Interviewer: The target is an integron cassette protein from Gammaproteobacteria: MSHNHTFSEQDWPFDCPVETLVVTTKLVYDKSEPIVQVIHYEDGEWQFMCNTTDDPDDGIVVCMGCFFQKFPEVAQLADLPLGFDAYRDDINQPWDIEKLED

The starting binder is a nanobody, numbered sequentially along its chain: EVQLLESGGGEVQPGGSLRLSCAASGFTRGPLKMSWYRQAPGKQREWVSTITRGGYANYAESVKGRFTISRDNAKNTLYLQMSSLRAEDTAVYYCAASKHVRWGIDRFSAEAFDYWGQGTLVTVKP

Designer: Every structure and every effect on binding here is computed rather than measured.

Interviewer: Hypothetically, would Leu32Met with Trp103Leu make this nanobody worse or better at binding?

Designer: Neither, by prediction, so the starting design remains the current lead. The swaps put a flexible side chain in CDR1 and remove a large aromatic ring from CDR3. Neither design can be placed reliably on the target, leaving no contacts to interpret.

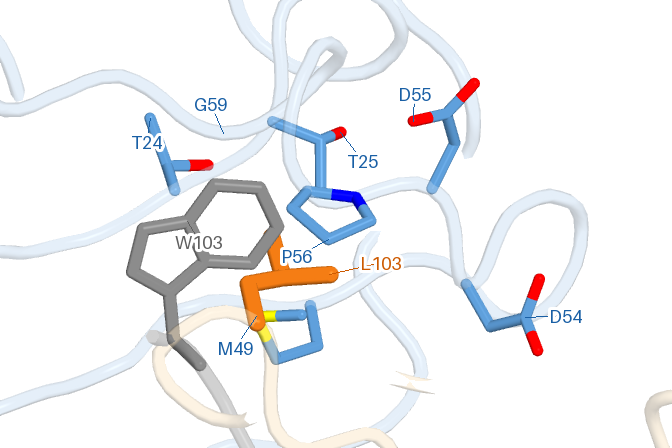
The binder's Trp103Leu swap, old side chain in gray and new in orange, with target residues including Thr25, Met49, Asp54 and Pro56 in blue. These views use one predicted model apiece and draw its polar contacts as dashes; the discussion ignores those that don't recur across predictions.

Interviewer: Is the effect of Gly30Pro on affinity positive, negative or null?

Designer: Negative in the prediction, so it is dropped. Proline restricts the CDR1 backbone where glycine leaves it free, but without a dependable model of either complex, the cause stays open.

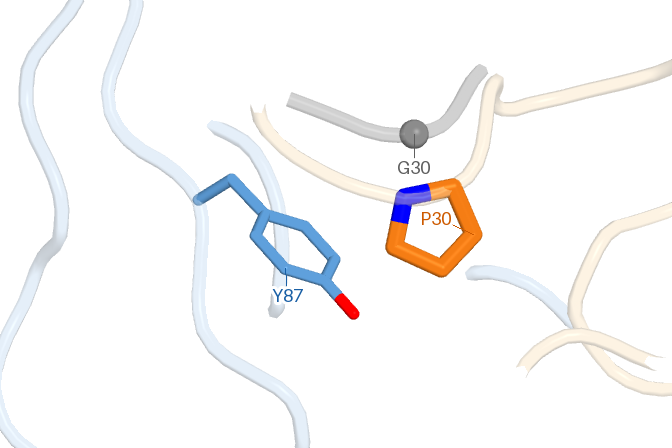
Gly30Pro on the binder, with target Tyr87.

Interviewer: Is the variant with His100Arg and Arg107His a stronger binder?

Designer: No, it is predicted to be weaker, and neither swap is kept. Together they move a positive charge along CDR3. How either version sits on the target is uncertain, so contacts offer no explanation.

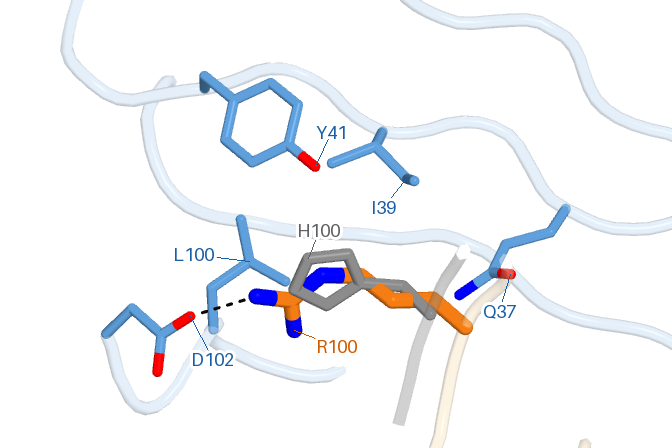
His100Arg on the binder, with target Gln37, Ile39, Tyr41, Leu100 and Asp102.

Interviewer: Suppose His100Ile goes in alone. What happens to binding?

Designer: Predicted binding stays put, as does the current lead. This CDR3 position trades a polar ring for a branched hydrocarbon, and there is still no trustworthy picture of the complex.

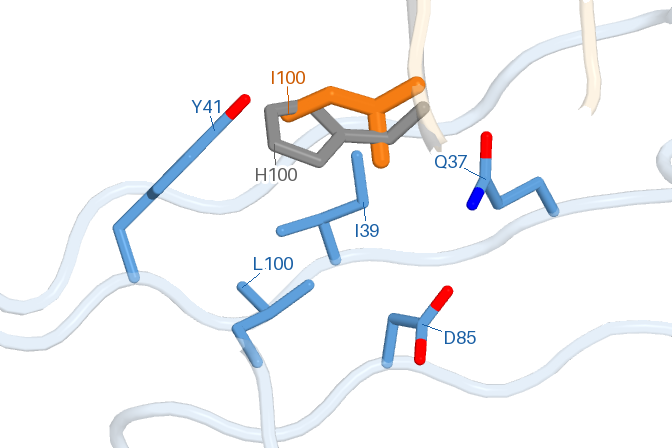
His100Ile on the binder, with target Gln37, Ile39, Tyr41, Asp85 and Leu100.

Interviewer: Tell me whether Thr52Leu together with His100Ile binds better or worse than the current lead.

Designer: Better, as modelled, and both swaps carry forward. The nanobody now takes a well-defined position. Its Leu52, in CDR2, rests against the target's loop residues Asn51, Thr52 and Thr53, while its Ile100 meets the target's Gln37, Ile39 and Leu100, a largely nonpolar patch. Since His100Ile alone makes no difference, Leu52 appears necessary for the gain, though it may need Ile100 alongside it.

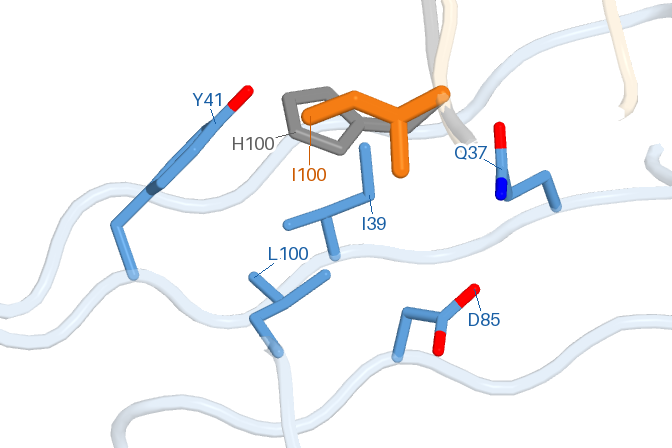
The binder's His100Ile swap, shown with target Gln37, Ile39, Tyr41, Asp85 and Leu100.

Interviewer: Sort Arg29Ser plus Arg107Gly into one of three bins: stronger binder, weaker binder or no change.

Designer: Weaker binder, by a large predicted margin, so both arginines stay. In the current lead, CDR1's Arg29 forms salt bridges with the target's Asp85, Asp96 and Glu98. CDR3's Arg107 pairs with target Asp55 and leans on target Pro56. The variant loses its defined placement, plausibly because two acidic patches lose their long polar partners, but this step cannot divide the blame.

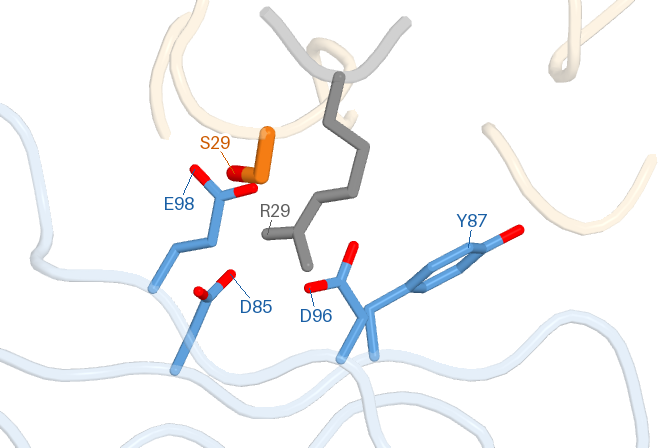
Arg29Ser on the binder, with target Asp85, Tyr87, Asp96 and Glu98.

Interviewer: Would Arg53Ile with Lys99Val make binding worse or better?

Designer: Far worse, the prediction says, and the pair is discarded. Beforehand, Arg53 in CDR2 lies against target Tyr87 and forms a salt bridge with target Asp89. Lys99 in CDR3 pairs with target Glu101 and hydrogen-bonds through its backbone to target Gln37. Afterwards no reliable complex emerges. Two positive charges disappear at once, and either swap or both could be responsible.

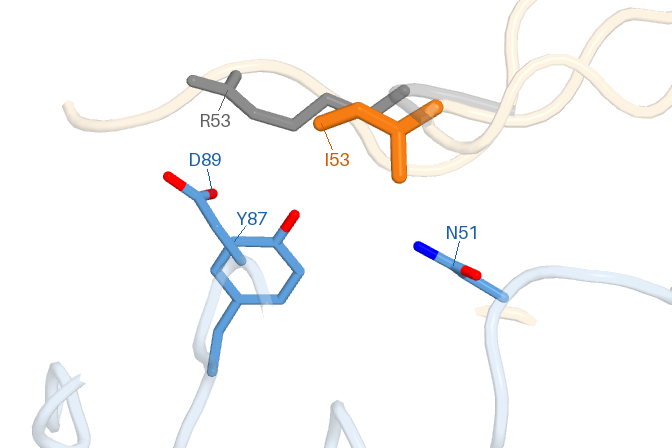
Arg53Ile on the binder, with target Asn51, Tyr87 and Asp89.

Interviewer: Do Gly54Phe and Val101Ala together have a positive, negative or null effect on affinity?

Designer: A strongly negative computed effect, so the current lead stands. Its Gly54, in CDR2, just grazes target Asn51. Its Val101, in CDR3, touches target Asp54 and makes a backbone hydrogen bond to target Gln47. The variant has no settled position. Phenylalanine may crowd the target's loop, or alanine may leave a gap, and the two possibilities are not separated.

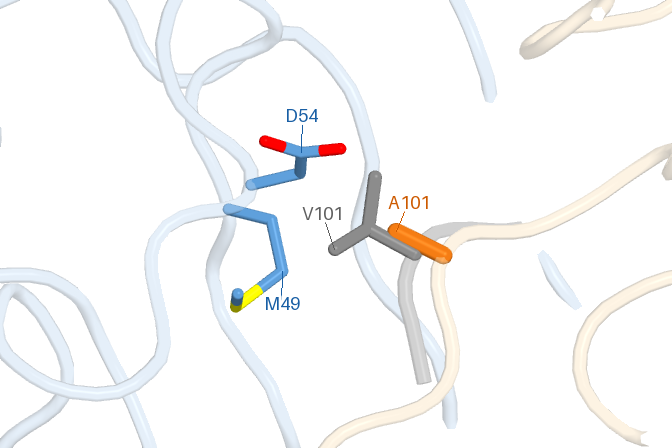
Val101Ala on the binder, with target Met49 and Asp54.

Interviewer: Is the Arg29Ile variant a stronger binder?

Designer: No, it is expected to be far weaker and is set aside. Besides its three salt bridges, the binder's Arg29 lies against target Tyr87 and hydrogen-bonds to the backbone of target Asp96. With isoleucine, the complex can no longer be modelled with confidence. This single swap isolates the position, and suggests that these acidic strands need a side chain with reach and a hydrogen-bonding tip.

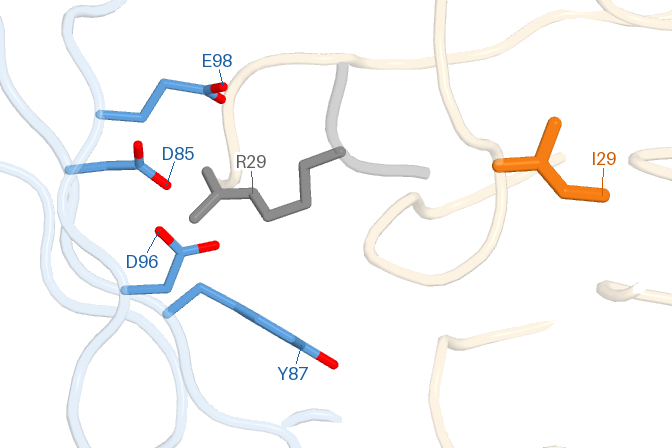
The binder's Arg29Ile variant laid onto the earlier design's pose, with target Asp85, Tyr87, Asp96 and Glu98.

Interviewer: Say Arg53Ser is introduced. What happens to binding?

Designer: Predicted binding increases, and this becomes the current lead. The binder gives up arginine's contacts with target Tyr87 and Asp89, and serine hydrogen-bonds to target Asn51. The binder's Trp103 also gains contact with target Asp54. The salt bridge is evidently dispensable, and a smaller residue may let CDR2 settle more comfortably against the target's loop.

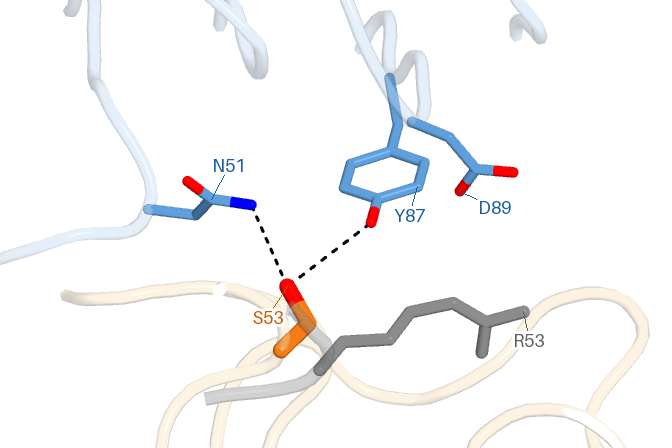
Arg53Ser on the binder, with target Asn51, Tyr87 and Asp89.

Interviewer: Tell me whether Leu32Met with Tyr56Asn leaves binding better or worse.

Designer: Better in the model, and both are kept. The binder's Leu32 touches only target Asn51, whereas Met32 also reaches target Val36, Gln37 and Tyr87, perhaps because its unbranched chain bends to fit. In CDR2, Asn56 keeps tyrosine's contact with target Thr52 but loses target Thr53. The binder's Arg29 also regains a salt bridge to target Glu98. This step alone cannot credit either swap.

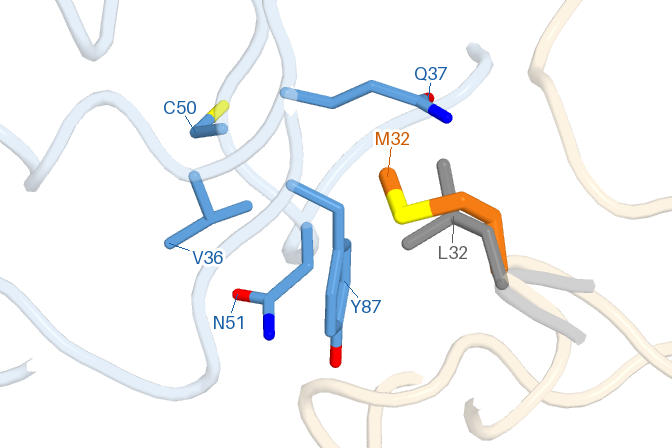
Leu32Met on the binder, with target Val36, Gln37, Cys50, Asn51 and Tyr87.

Interviewer: Where does Gly54Ser plus Asn56His belong: stronger, weaker or no change?

Designer: No appreciable change in predicted binding, so neither is adopted. The binder's Gly54 shares a backbone-to-backbone hydrogen bond with target Asn51. Serine also bonds to that backbone and touches target Asn51 and Thr52, while histidine meets target Thr52 just as asparagine does. In CDR3, however, Val101 loses its hold on target Gln47 and Met49, and Trp103 leaves target Gln47. Gains and losses may cancel.

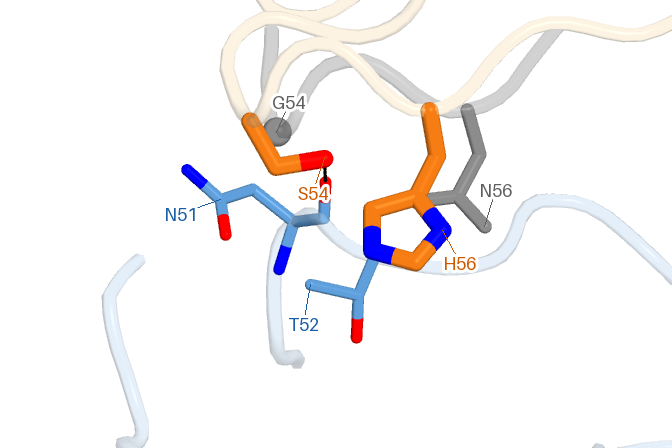
Gly54Ser and Asn56His on the binder, with target Asn51 and Thr52.

Interviewer: Hypothetically, would Gly30Ser make binding worse or better?

Designer: Better, by prediction, and it joins the current lead. Glycine and serine both only brush target Tyr87, so the local contact doesn't explain it. Elsewhere, the binder's Arg29 recovers a salt bridge with target Asp96, while its Met32, Ile100 and Trp103 lose contact with target Tyr87, Gln37 and Gln47, respectively. A less floppy CDR1 is one possible reason for the gain.

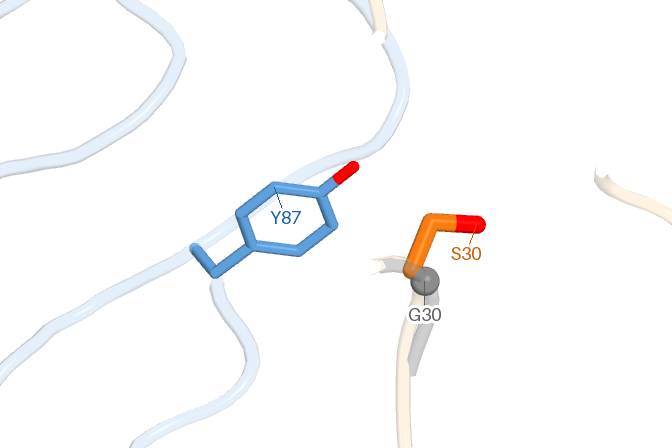
Gly30Ser on the binder, with target Tyr87.

Interviewer: Is the effect of Asn56Tyr positive, negative or null?

Designer: Negative for computed affinity, so the binder keeps Asn56. Both side chains sit against target Thr52, and the contacts don't reveal why the ring fares worse. Because this reverses half of the Leu32Met and Tyr56Asn step, it suggests that asparagine contributes to that pair's gain.

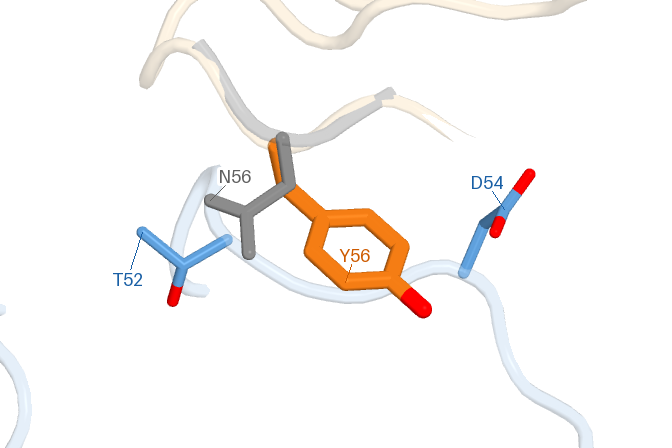
Asn56Tyr on the binder, with target Thr52 and Asp54.

Interviewer: Does Arg29Tyr give a stronger binder?

Designer: No, it is predicted to bind about as well, and arginine stays. Tyrosine gives up the salt bridges to target Asp85, Asp96 and Glu98, but hydrogen-bonds to target Gln37 and Asp85 and lies against target Asp85, Tyr87 and Glu98. The binder's Lys99 picks up a salt bridge to target Glu98, and its Trp103 a hydrogen bond to target Gln47. Set beside isoleucine, this implies that a large hydrogen-bonding side chain can serve here even without a charge.

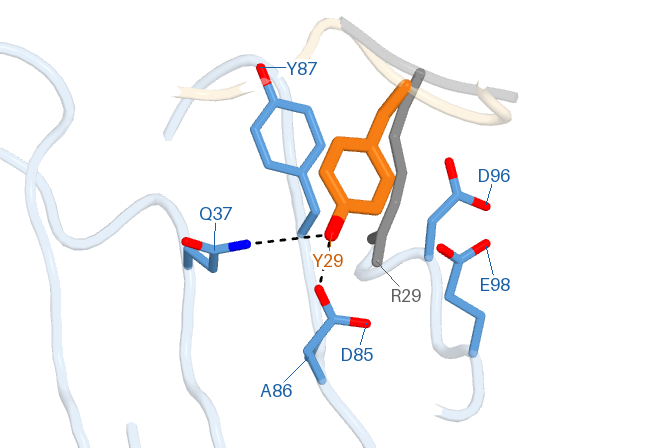
Arg29Tyr on the binder, with target Gln37, Asp85, Ala86, Tyr87, Asp96 and Glu98.

Interviewer: If Ser30Pro and Ser53Val go in together, what happens to binding?

Designer: Modelled binding increases, and both enter the current lead. The binder's Pro30 rests on target Tyr87, which serine only skims, and its Val53 replaces a hydrogen bond to target Asn51 with packing. Its Met32 regains target Tyr87 and loses target Asn51. A closer fit may be the reason, though the swaps aren't separated here. Proline at this position hurts the starting design, so its value probably depends on the surrounding sequence.

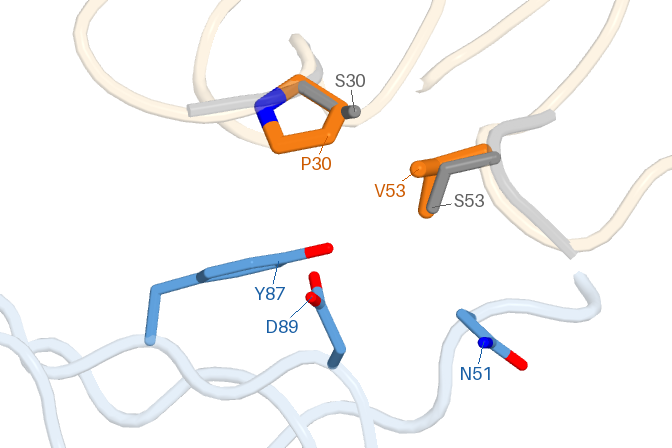
Ser53Val and Ser30Pro on the binder, with target Asn51, Tyr87 and Asp89.

Interviewer: Tell me whether Val53Thr binds better or worse than the current lead.

Designer: Worse, as predicted, so valine is retained. Threonine has nearly the same shape, with a hydroxyl replacing one methyl, and it hydrogen-bonds to target Asn51 where valine packs. The binder's Met32 and Leu52 both gain contact with that asparagine, yet this doesn't compensate. The hydrogen bond may not repay the cost of pulling water off the hydroxyl.

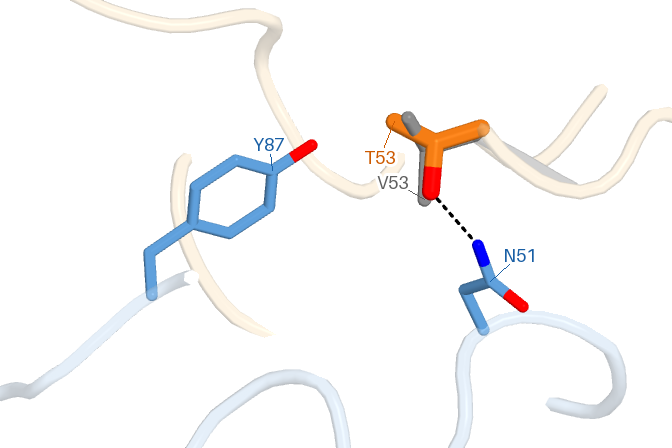
Val53Thr on the binder, with target Asn51 and Tyr87.

Interviewer: Sort Pro30Arg: stronger binder, weaker binder or no change.

Designer: Weaker binder in the prediction, so proline stays. Arginine trades the contact with target Tyr87 for a salt bridge to target Asp89. Meanwhile the binder's Arg29 loses its bridge to target Asp96, and its Trp103 comes away from target Thr25. The new charge pair seems not to make up for proline's packing and rigidity in this setting.

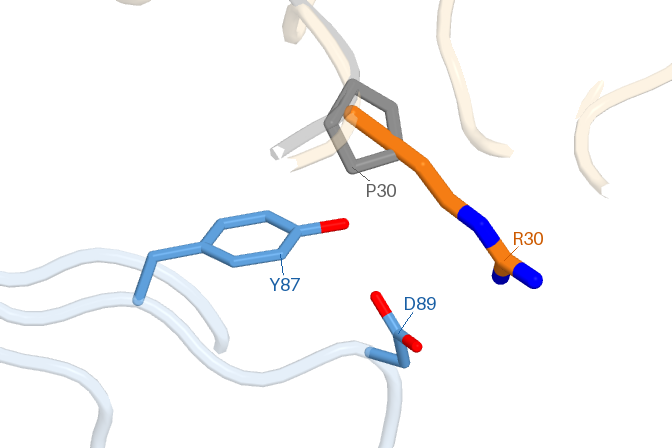
Pro30Arg on the binder, with target Tyr87 and Asp89.

Interviewer: Which design comes out best overall?

Designer: The one from the Ser30Pro and Ser53Val step. Relative to the start it carries Gly30Pro, Leu32Met, Thr52Leu, Arg53Val, Tyr56Asn and His100Ile, and it is predicted to bind far better, with a confidently modelled interface. Its sequence is: EVQLLESGGGEVQPGGSLRLSCAASGFTRPPMKMSWYRQAPGKQREWVSTILVGGNANYAESVKGRFTISRDNAKNTLYLQMSSLRAEDTAVYYCAASKIVRWGIDRFSAEAFDYWGQGTLVTVKP

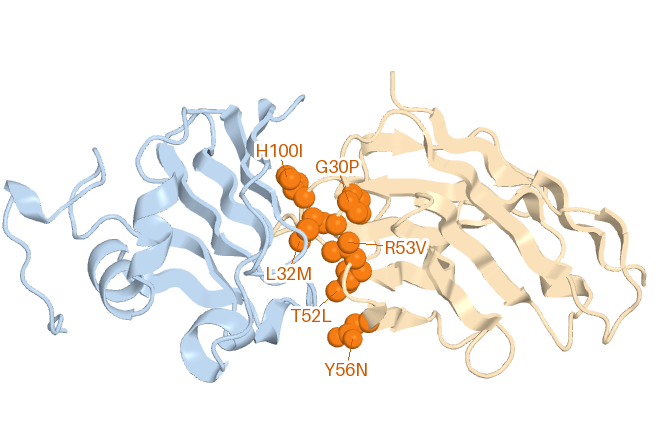
The whole final complex, with the target in pale blue, the binder in pale orange and side chains that differ from the start as orange spheres.

Interviewer: What does this target want from a binder?

Designer: The predictions favor polar partners for two acidic patches. At binder position 29, facing target Asp85, Asp96 and Glu98, that means arginine, with tyrosine about as good. At target Asp54 and Asp55, the binder's Lys33 and Arg107 supply salt bridges. CDR3 adds nonpolar packing, with Ile100 against target Ile39, Tyr41 and Leu100, Val101 against target Met49, and Trp103 across a surface that includes target Val23, Met49 and Pro56. The case for Lys33 and these CDR3 residues rests mainly on modelled contacts.

Along the target's loop around Asn51, the predictions favor leucine at binder position 52, a compact nonpolar valine at 53, a small residue at 54, and asparagine over tyrosine at 56. Beside target Tyr87, they favor the binder's Pro30 and Met32, at least once the rest of the interface is in place.

They disfavor isoleucine at binder position 29, and the paired swaps that remove Lys99 or Arg107, or put phenylalanine at 54, are grounds for caution. They also argue against adding polar bonds for their own sake: arginine at binder position 30 or 53 reaches target Asp89, yet in both places a smaller, uncharged residue is predicted to bind better.